# Reading a nanobody interface with a RelE/ParE family toxin

A leucine on a short helix marks this site on a type II toxin-antitoxin RelE/ParE family toxin from Actinomycetes. Beside it lie a histidine and strands bearing both hydrophobic and polar side chains.

Target sequence: MTDAWTWEYNPDAEHVIAGFPPTVILEVERLADQLAILGRDAVHAGRGPLHGGGLRTLDLYGGRGFLNFIVAEHLRLVLIVRVTWMD

Starting nanobody: QWQLVESGGGLVQAGGSLRLSCTASGFTVSTPIMGWYRQTAGNEREWVAFINIGGKTRYADSVKGRFTISRDNAKNTVYLQMNSLKPEDTAVYYCAAAYVDYDNDIYLREYWGQGTPVTVSS

Backbone model:
């Protein structure tokens, strides 16, 4: 198996998820784990351009928030770059 | 422009150690994500390790406990200390740097070094 993918917060967790409720953070990390399992197929998850390097969006809790991510295909890495939480 | 130059590769016996270095120049923005990848002939590049802006490190399972990534921001250099080397570690090792450009549109910029070959003999 040569196709392992991982995910990371970018630039780090403090910039992306600090101050959010723990339940939101757990859901973000659950989705990030799933995106890493998809690997290069994560370019089909959510909304956005169908090529790596561009910004993609998943809804959180039926649209009450958003998770923004980038698929860094050549690095085999999913970057979680922004979380928006309403209310 | 960003340039990444790897060094430290070579021939080593199984069980031995090597330290790879990657020096970055031409960077004008904040500290990027940096990492090491490796490639054998006919295969895709395999992730080995990376280090984020805050210094958090992650490793592929095949190298955990044997390889250590570290960074010296004053020298714009990332290191890969490779211990307990095995023949299966034989590959060309590439340094990579990436950062998310938050100006205008959010998108990824990525850069690769030329590679440094590592051969581990039994």
């Amino acid at each position: 198996m040569t196709d392992a993918w991982t995910w990371e917060y970018n630039p780090d967790a403090e910039h992306v998820i600090a101050g959010f409720p723990p339940t939101v953070i757990l859901e973000v990390e659950r989705l990030a784990d799933q995106l890493a399992i998809l690997g290069r197929d994560a370019v089909h998850a959510g909304r956005g351009p169908l090529h790596g390097g561009g910004l993609r969006t998943l809804d959180l809790y039926g649209g009450r928030g958003f998770l923004n991510f980038i698929v860094a295909e050549h690095l085999r890495l999913v970057l979680i770059v922004r979380v928006t939480w309403m209310d | 422009q960003w340039q990444l130059v790897e060094s430290g590769g070579g021939l080593v016996q199984a069980g031995g150690s090597l330290r790879l270095s990657c020096t970055a120049s031409g960077f004008t923005v904040s500290t990027p994500i940096m990492g090491w990848y490796r490639q054998t002939a006919g295969n895709e590049r395999e992730w080995v390790a990376f280090i984020n802006i805050g210094g958090k490190t992650r490793y592929a399972d095949s190298v955990k406990g044997r390889f250590t990534i570290s960074r010296d921001n004053a020298k714009n250099t990332v290191y890969l200390q490779m211990n307990s080397l095995k023949p299966e570690d034989t590959a060309v090792y590439y340094c990579a740097a990436a950062y998310v450009d938050y100006d205008n549109d959010i998108y990824l910029r990525e850069y690769w070094g030329q590679g440094t070959p590592v051969t581990v003999s039994s």

All structures and effects on binding described here are computed rather than measured. Numbering is sequential along each chain, not by an antibody scheme.

Initially, the binder's framework meets that leucine, target Leu75, while CDR2 reaches target Glu8 and CDR3 covers target Ile70, Ala72 and Val81. Each mutant is built on the current lead, at first the starting nanobody, and compared with it. Mutations carry forward only when the lead changes.

## A96M+V100H

In CDR3, Ala96 grazes target Leu75, and Val100 rests against target Asn10, Ile70 and Val81. The mutant ranks far worse. No reliable complex is predicted; histidine may be too large and polar for valine's niche, though methionine could also contribute.

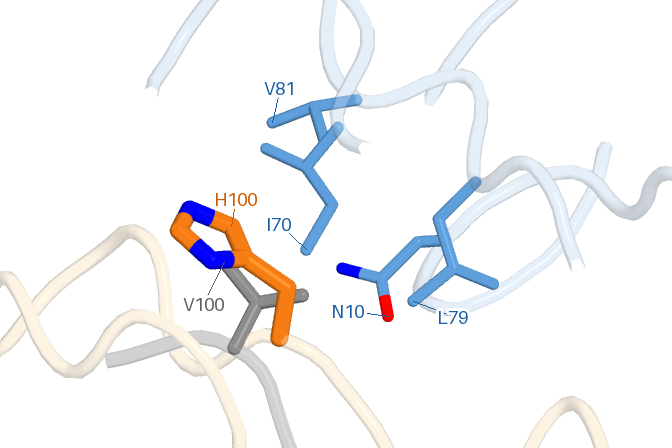
V100H, with the old side chain gray, the new one orange, and target Asn10, Ile70, Leu79 and Val81 blue. Each close-up shows one of several predicted models, with close polar atoms joined by dashes; some don't hold up in repeat predictions, and the text doesn't count them.

## I53V+K56R

In CDR2, Ile53 lies against target Pro11, and Lys56 scarcely reaches target Glu8. The calculation favors this pair, which becomes the current lead. Valine makes only light contact, but arginine forms a salt bridge with Glu8, the likelier source of the gain.

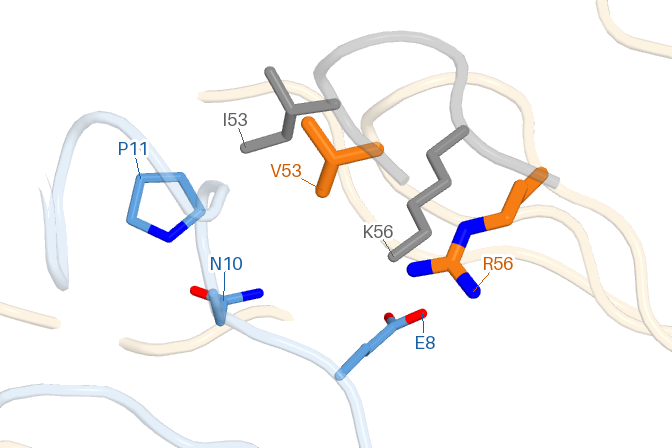
I53V+K56R beside target Glu8, Asn10 and Pro11.

## Y102K+L108I

CDR3's Tyr102 hydrogen-bonds to target Asn10 and contacts Pro11 and Val81. Binder Leu108 pairs backbones with target Gly53 and covers Ile70 and Ala72. The change is computed to be strongly unfavorable. The binder shifts, lysine bonds to the Val81 backbone instead, and isoleucine keeps hydrophobic contact without the Gly53 bond. Losing those original hydrogen bonds probably unsettles the loop.

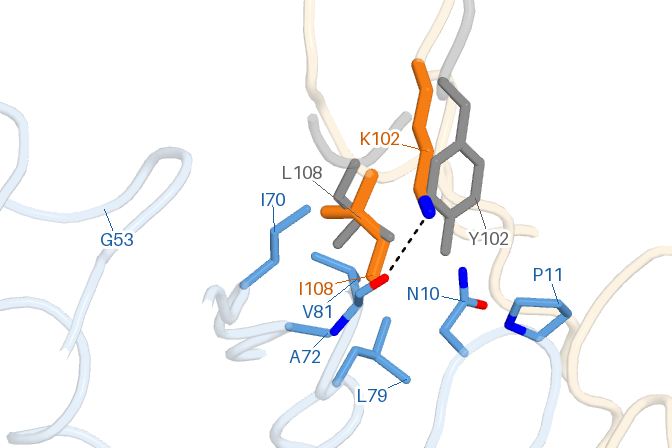
Y102K+L108I with target Asn10, Gly53, Ile70 and Val81.

## Y102K+I106V

Binder Tyr102, the partner of target Asn10, now changes alongside CDR3's Ile106, which touches target Leu55. This mutant ranks worse. In a shifted pose, valine retains Leu55, while lysine only skims target Val81 and Arg82, again suggesting that the Asn10 bonds matter.

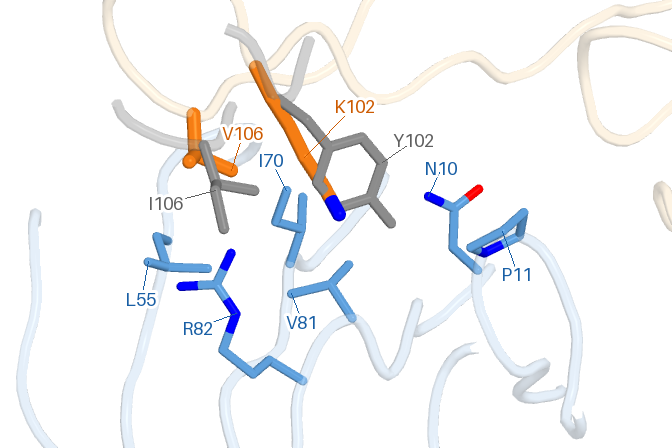
Y102K+I106V near target Asn10, Leu55, Val81 and Arg82.

## R58L+E110D

CDR2's Arg58 contacts target Thr6 and bonds to the backbone of Leu75 and Arg76; CDR3's Glu110 bonds to target His74. The calculation strongly disfavors the pair and yields no dependable pose. Leucine's side chain cannot hydrogen-bond, and the shorter aspartate may fall short of His74.

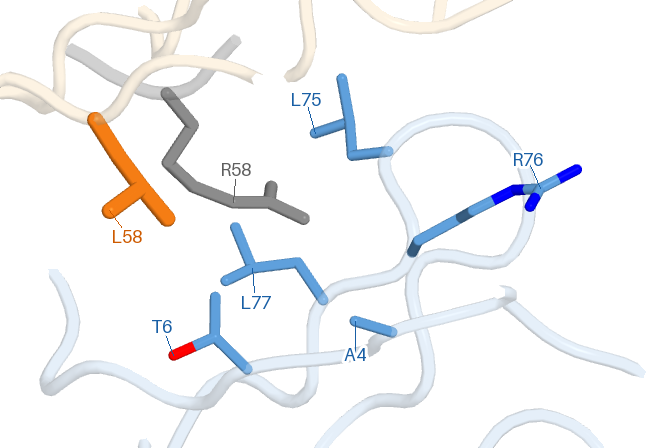
R58L with target Thr6, Leu75 and Arg76.

## R58N+Y102F

Binder Arg58 bonds to the target backbone, and binder Tyr102 to target Asn10. Replacing both is computed to be unfavorable. The binder moves, with asparagine bonding to target Thr6 and phenylalanine merely brushing Asn10. Shorter reach and a missing hydroxyl are plausible causes.

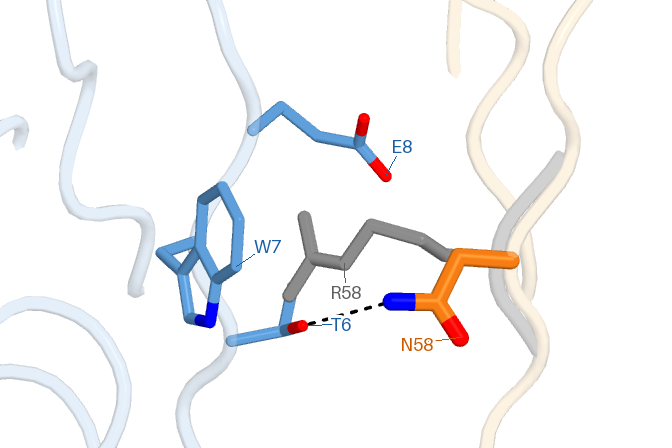
R58N near target Thr6, Trp7 and Glu8, with the old binder laid onto the new pose.

## L108G+E110T

Binder Leu108 sits against target Gly53, Ile70 and Ala72, and binder Glu110 engages target His74. The result ranks far worse, with no trustworthy placement. Glycine presumably gives up packing and loosens CDR3, while threonine lacks glutamate's reach and charge.

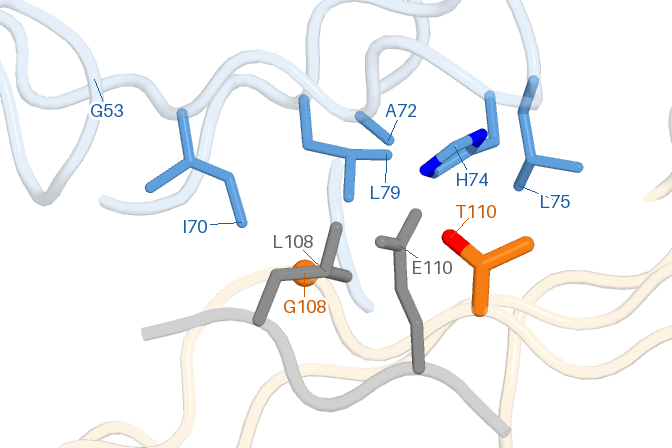
L108G+E110T with target Gly53, Ile70, Ala72 and His74.

## R58Y+L108T

Binder Arg58 holds the backbone at target Leu75 and Arg76, while binder Leu108 covers target Ile70 and Ala72. This combination is heavily disfavored by the calculation. No pose is reliable, but tyrosine may not reproduce arginine's bonds, and threonine offers less hydrophobic surface than leucine.

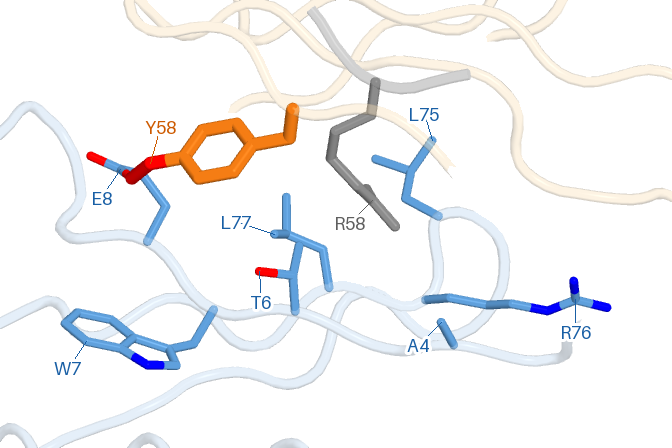
R58Y among target Thr6, Glu8, Leu75 and Arg76.

## P32V+I106P

CDR1's Pro32 has no stable target contact, and binder Ile106 leans on target Leu55. The mutant ranks worse. Val32 stays uninvolved and Pro106 keeps Leu55, but binder Tyr102 loses target Pro11. The new proline may distort CDR3, though the contacts give no clear explanation.

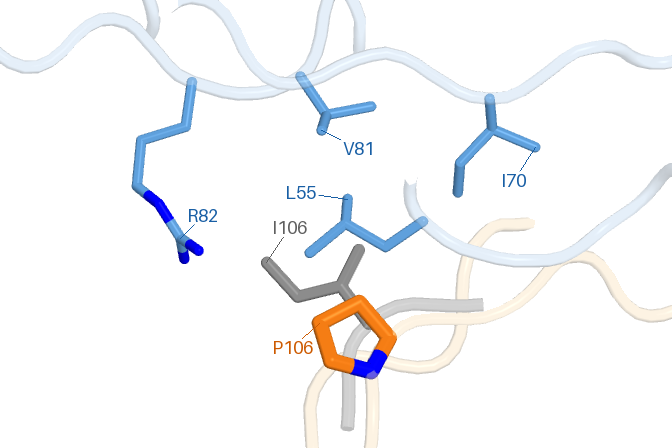
I106P near target Leu55, Ile70, Val81 and Arg82.

## V53S+G54R

In CDR2, Val53 grazes target Asn10 and Pro11, and Gly54 has no consistent partner. The ranking is essentially unchanged, so the current lead stays. Arginine gains a salt bridge to target Asp12, whose benefit may be offset by the cost of shedding water or by the serine.

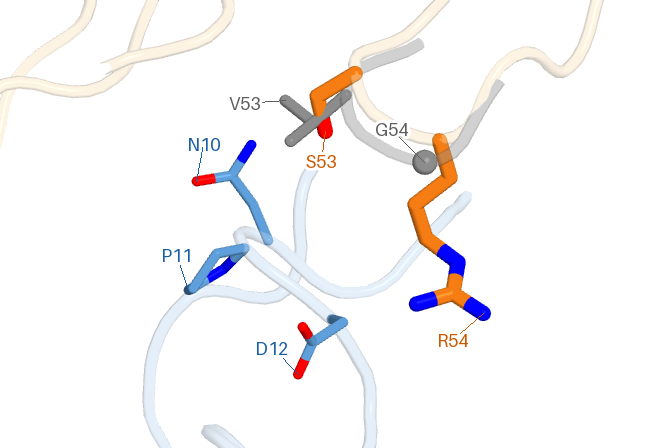
V53S+G54R beside target Asn10, Pro11 and Asp12.

## P32V+F50Y

Binder Pro32 lacks a regular partner, while CDR2's Phe50 touches target Leu75. The pair is computed to be favorable and becomes the current lead. Tyrosine keeps Leu75, contacts target Leu77 and hydrogen-bonds to Glu8. Its hydroxyl seems the likely benefit, although Val32, still without steady contact, could act indirectly.

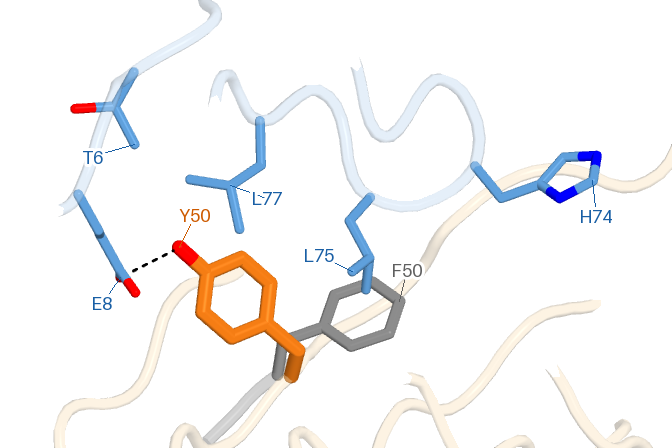
F50Y with target Glu8, Leu75 and Leu77.

## V53I+Y102R

Binder Val53 now has no lasting contact, and binder Tyr102 bonds to the side chain and backbone of target Asn10. This mutant ranks better and takes over as the current lead. The restored isoleucine meets target Pro11, while arginine preserves the Asn10 bonds and also bonds to the target's Val81 backbone. Either may help.

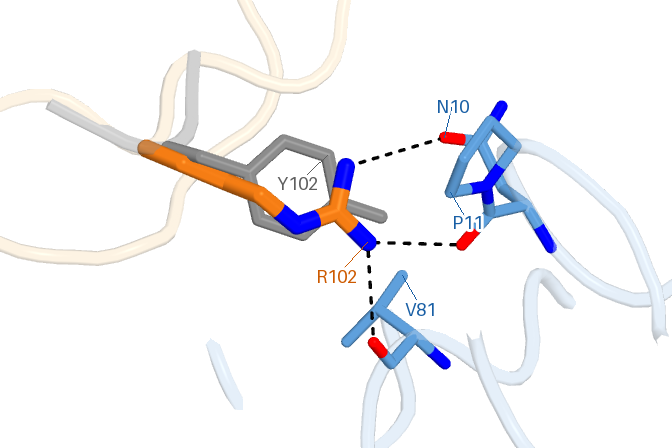
Y102R beside target Asn10, Pro11 and Val81.

## I33E+R102S

CDR1's Ile33 nestles against target Leu75 and Leu79, and binder Arg102 links target Asn10 and Val81. The calculation strongly disfavors these mutations. Glutamate bonds to Asn10 but sits among target leucines, and serine loses steady contact. Burying a charge and shortening the side chain are both probably costly.

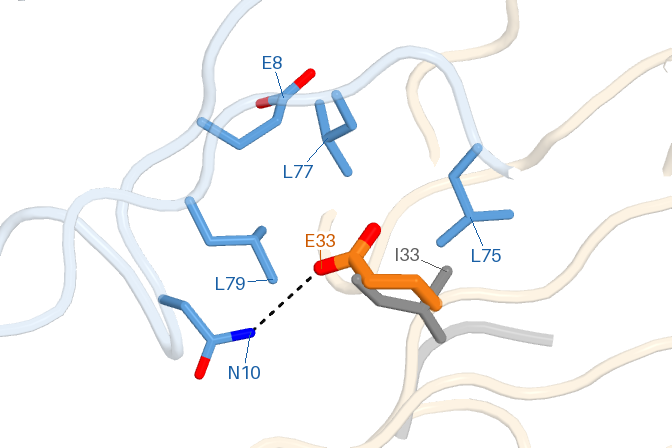
I33E amid target Asn10, Leu75, Leu77 and Leu79.

## V100P+E110F

Binder Val100 contacts target Asn10, Ile70 and Val81, and binder Glu110 bonds to target His74. Together the mutations rank far worse. Proline keeps valine's partners but may strain the loop. Phenylalanine lies against target His74 and Leu75, perhaps a poor exchange for the hydrogen bond.

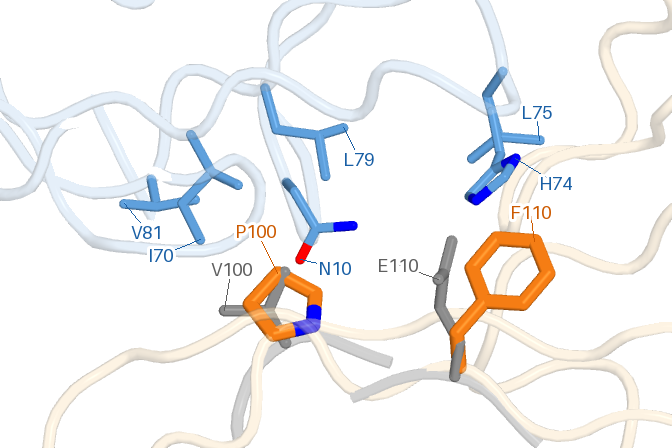
V100P+E110F with target Ile70, His74, Leu75 and Val81.

## Y50F+I106D

Binder Tyr50 bonds to target Glu8, and binder Ile106 touches target Leu55 and Arg82. The outcome is computed to be highly unfavorable. Phenylalanine contacts Glu8 without bonding, and aspartate brings a charge against hydrophobic Leu55. Either could explain the drop.

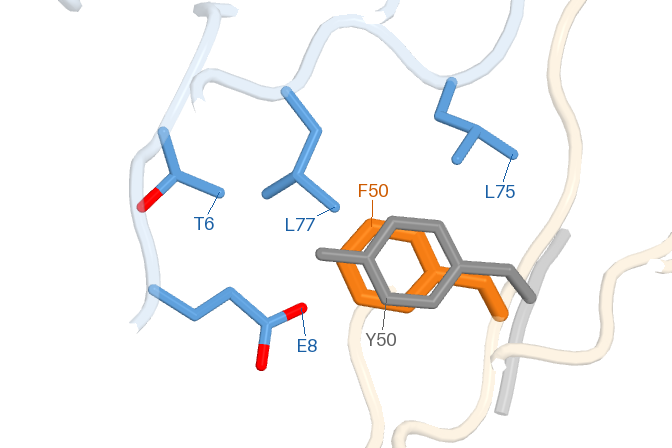
Y50F near target Glu8, Leu75 and Leu77.

## N52K+R58Y

In CDR2, Asn52 bonds to target Glu8, and Arg58 to the backbone of target Ala4, Leu75 and Arg76. The mutant ranks much worse. Lysine forms a salt bridge with Glu8, but tyrosine only brushes target Thr6, so the lost backbone bonds probably outweigh any gain.

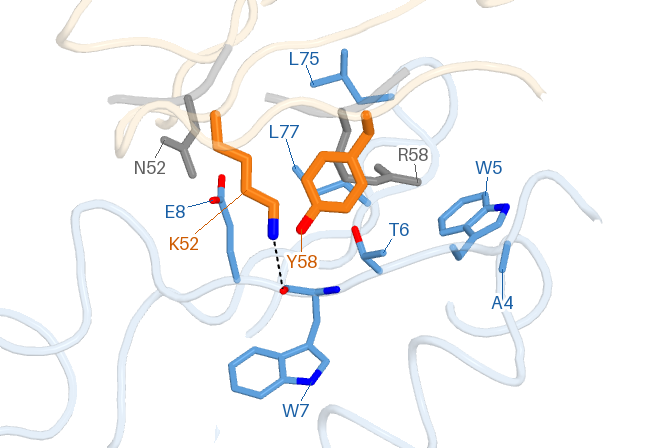
N52K+R58Y with target Ala4, Thr6, Glu8 and Leu75.

## N52T+R102Y

Binder Asn52 engages target Glu8, while binder Arg102 spans target Asn10 and Val81. This pair is strongly disfavored by the calculation. Tyrosine keeps the Asn10 bonds but not the Val81 bond, and neither binder Thr52 nor Tyr50 bonds to Glu8. The thinner polar network is a likely cause.

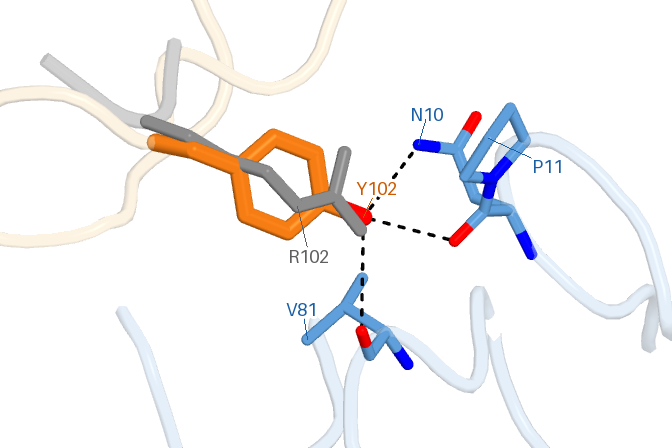
R102Y beside target Asn10, Pro11 and Val81.

## N52P+Y107N

Binder Asn52 bonds to target Glu8, and CDR3's Tyr107 lightly touches target Gly53 and Ile70. The mutant ranks far worse. Asparagine keeps those light contacts, but proline leaves Glu8 and binder Ile53 loses target Pro11, suggesting a disturbed CDR2.

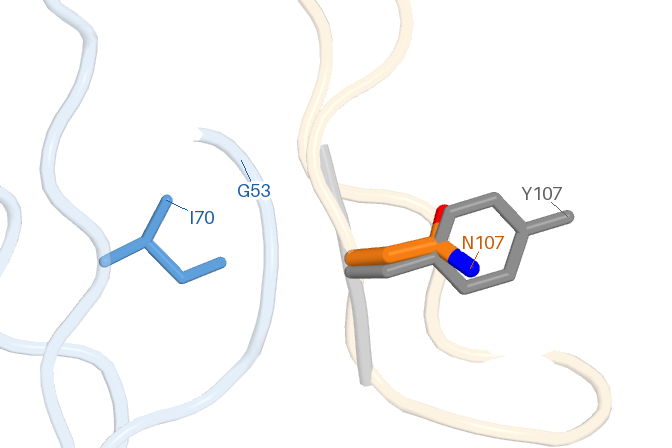
Y107N near target Gly53 and Ile70.

## The resulting design

The best design overall is the V53I+Y102R mutant, which differs from the start by P32V+F50Y+K56R+Y102R. It ranks far better than the start, and its interface is confidently predicted.

Final sequence: QWQLVESGGGLVQAGGSLRLSCTASGFTVSTVIMGWYRQTAGNEREWVAYINIGGRTRYADSVKGRFTISRDNAKNTVYLQMNSLKPEDTAVYYCAAAYVDRDNDIYLREYWGQGTPVTVSS

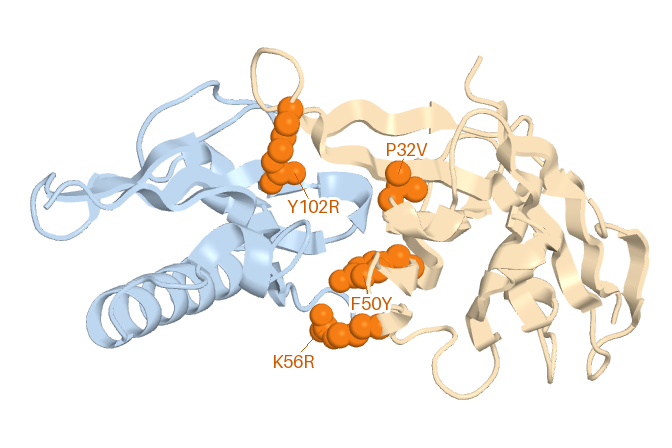
The whole final complex, with the target pale blue, the binder pale orange and the P32V+F50Y+K56R+Y102R side chains as orange spheres.

## What this target wants

Because mutations come in pairs, preferences at single positions remain inferences. The predictions favor hydrogen-bond donors around target Glu8, supplied by binder Tyr50, Asn52 and positively charged Arg56. They also favor arginines that reach the target backbone: binder Arg58 at Ala4, Leu75 and Arg76, and binder Arg102 at Asn10 and Val81. Target His74 appears well served by binder Glu110.

At binder positions 33, 100, 106 and 108, the predictions favor aliphatic side chains over target Leu75, Leu79, Val81, Leu55 and Ile70, with the backbone bond to target Gly53 intact. They disfavor mutants that put polar groups at those positions, proline at binder positions 52, 100 or 106, or shorter side chains where a hydrogen bond needs reach. An added salt bridge alone does not ensure better predicted binding.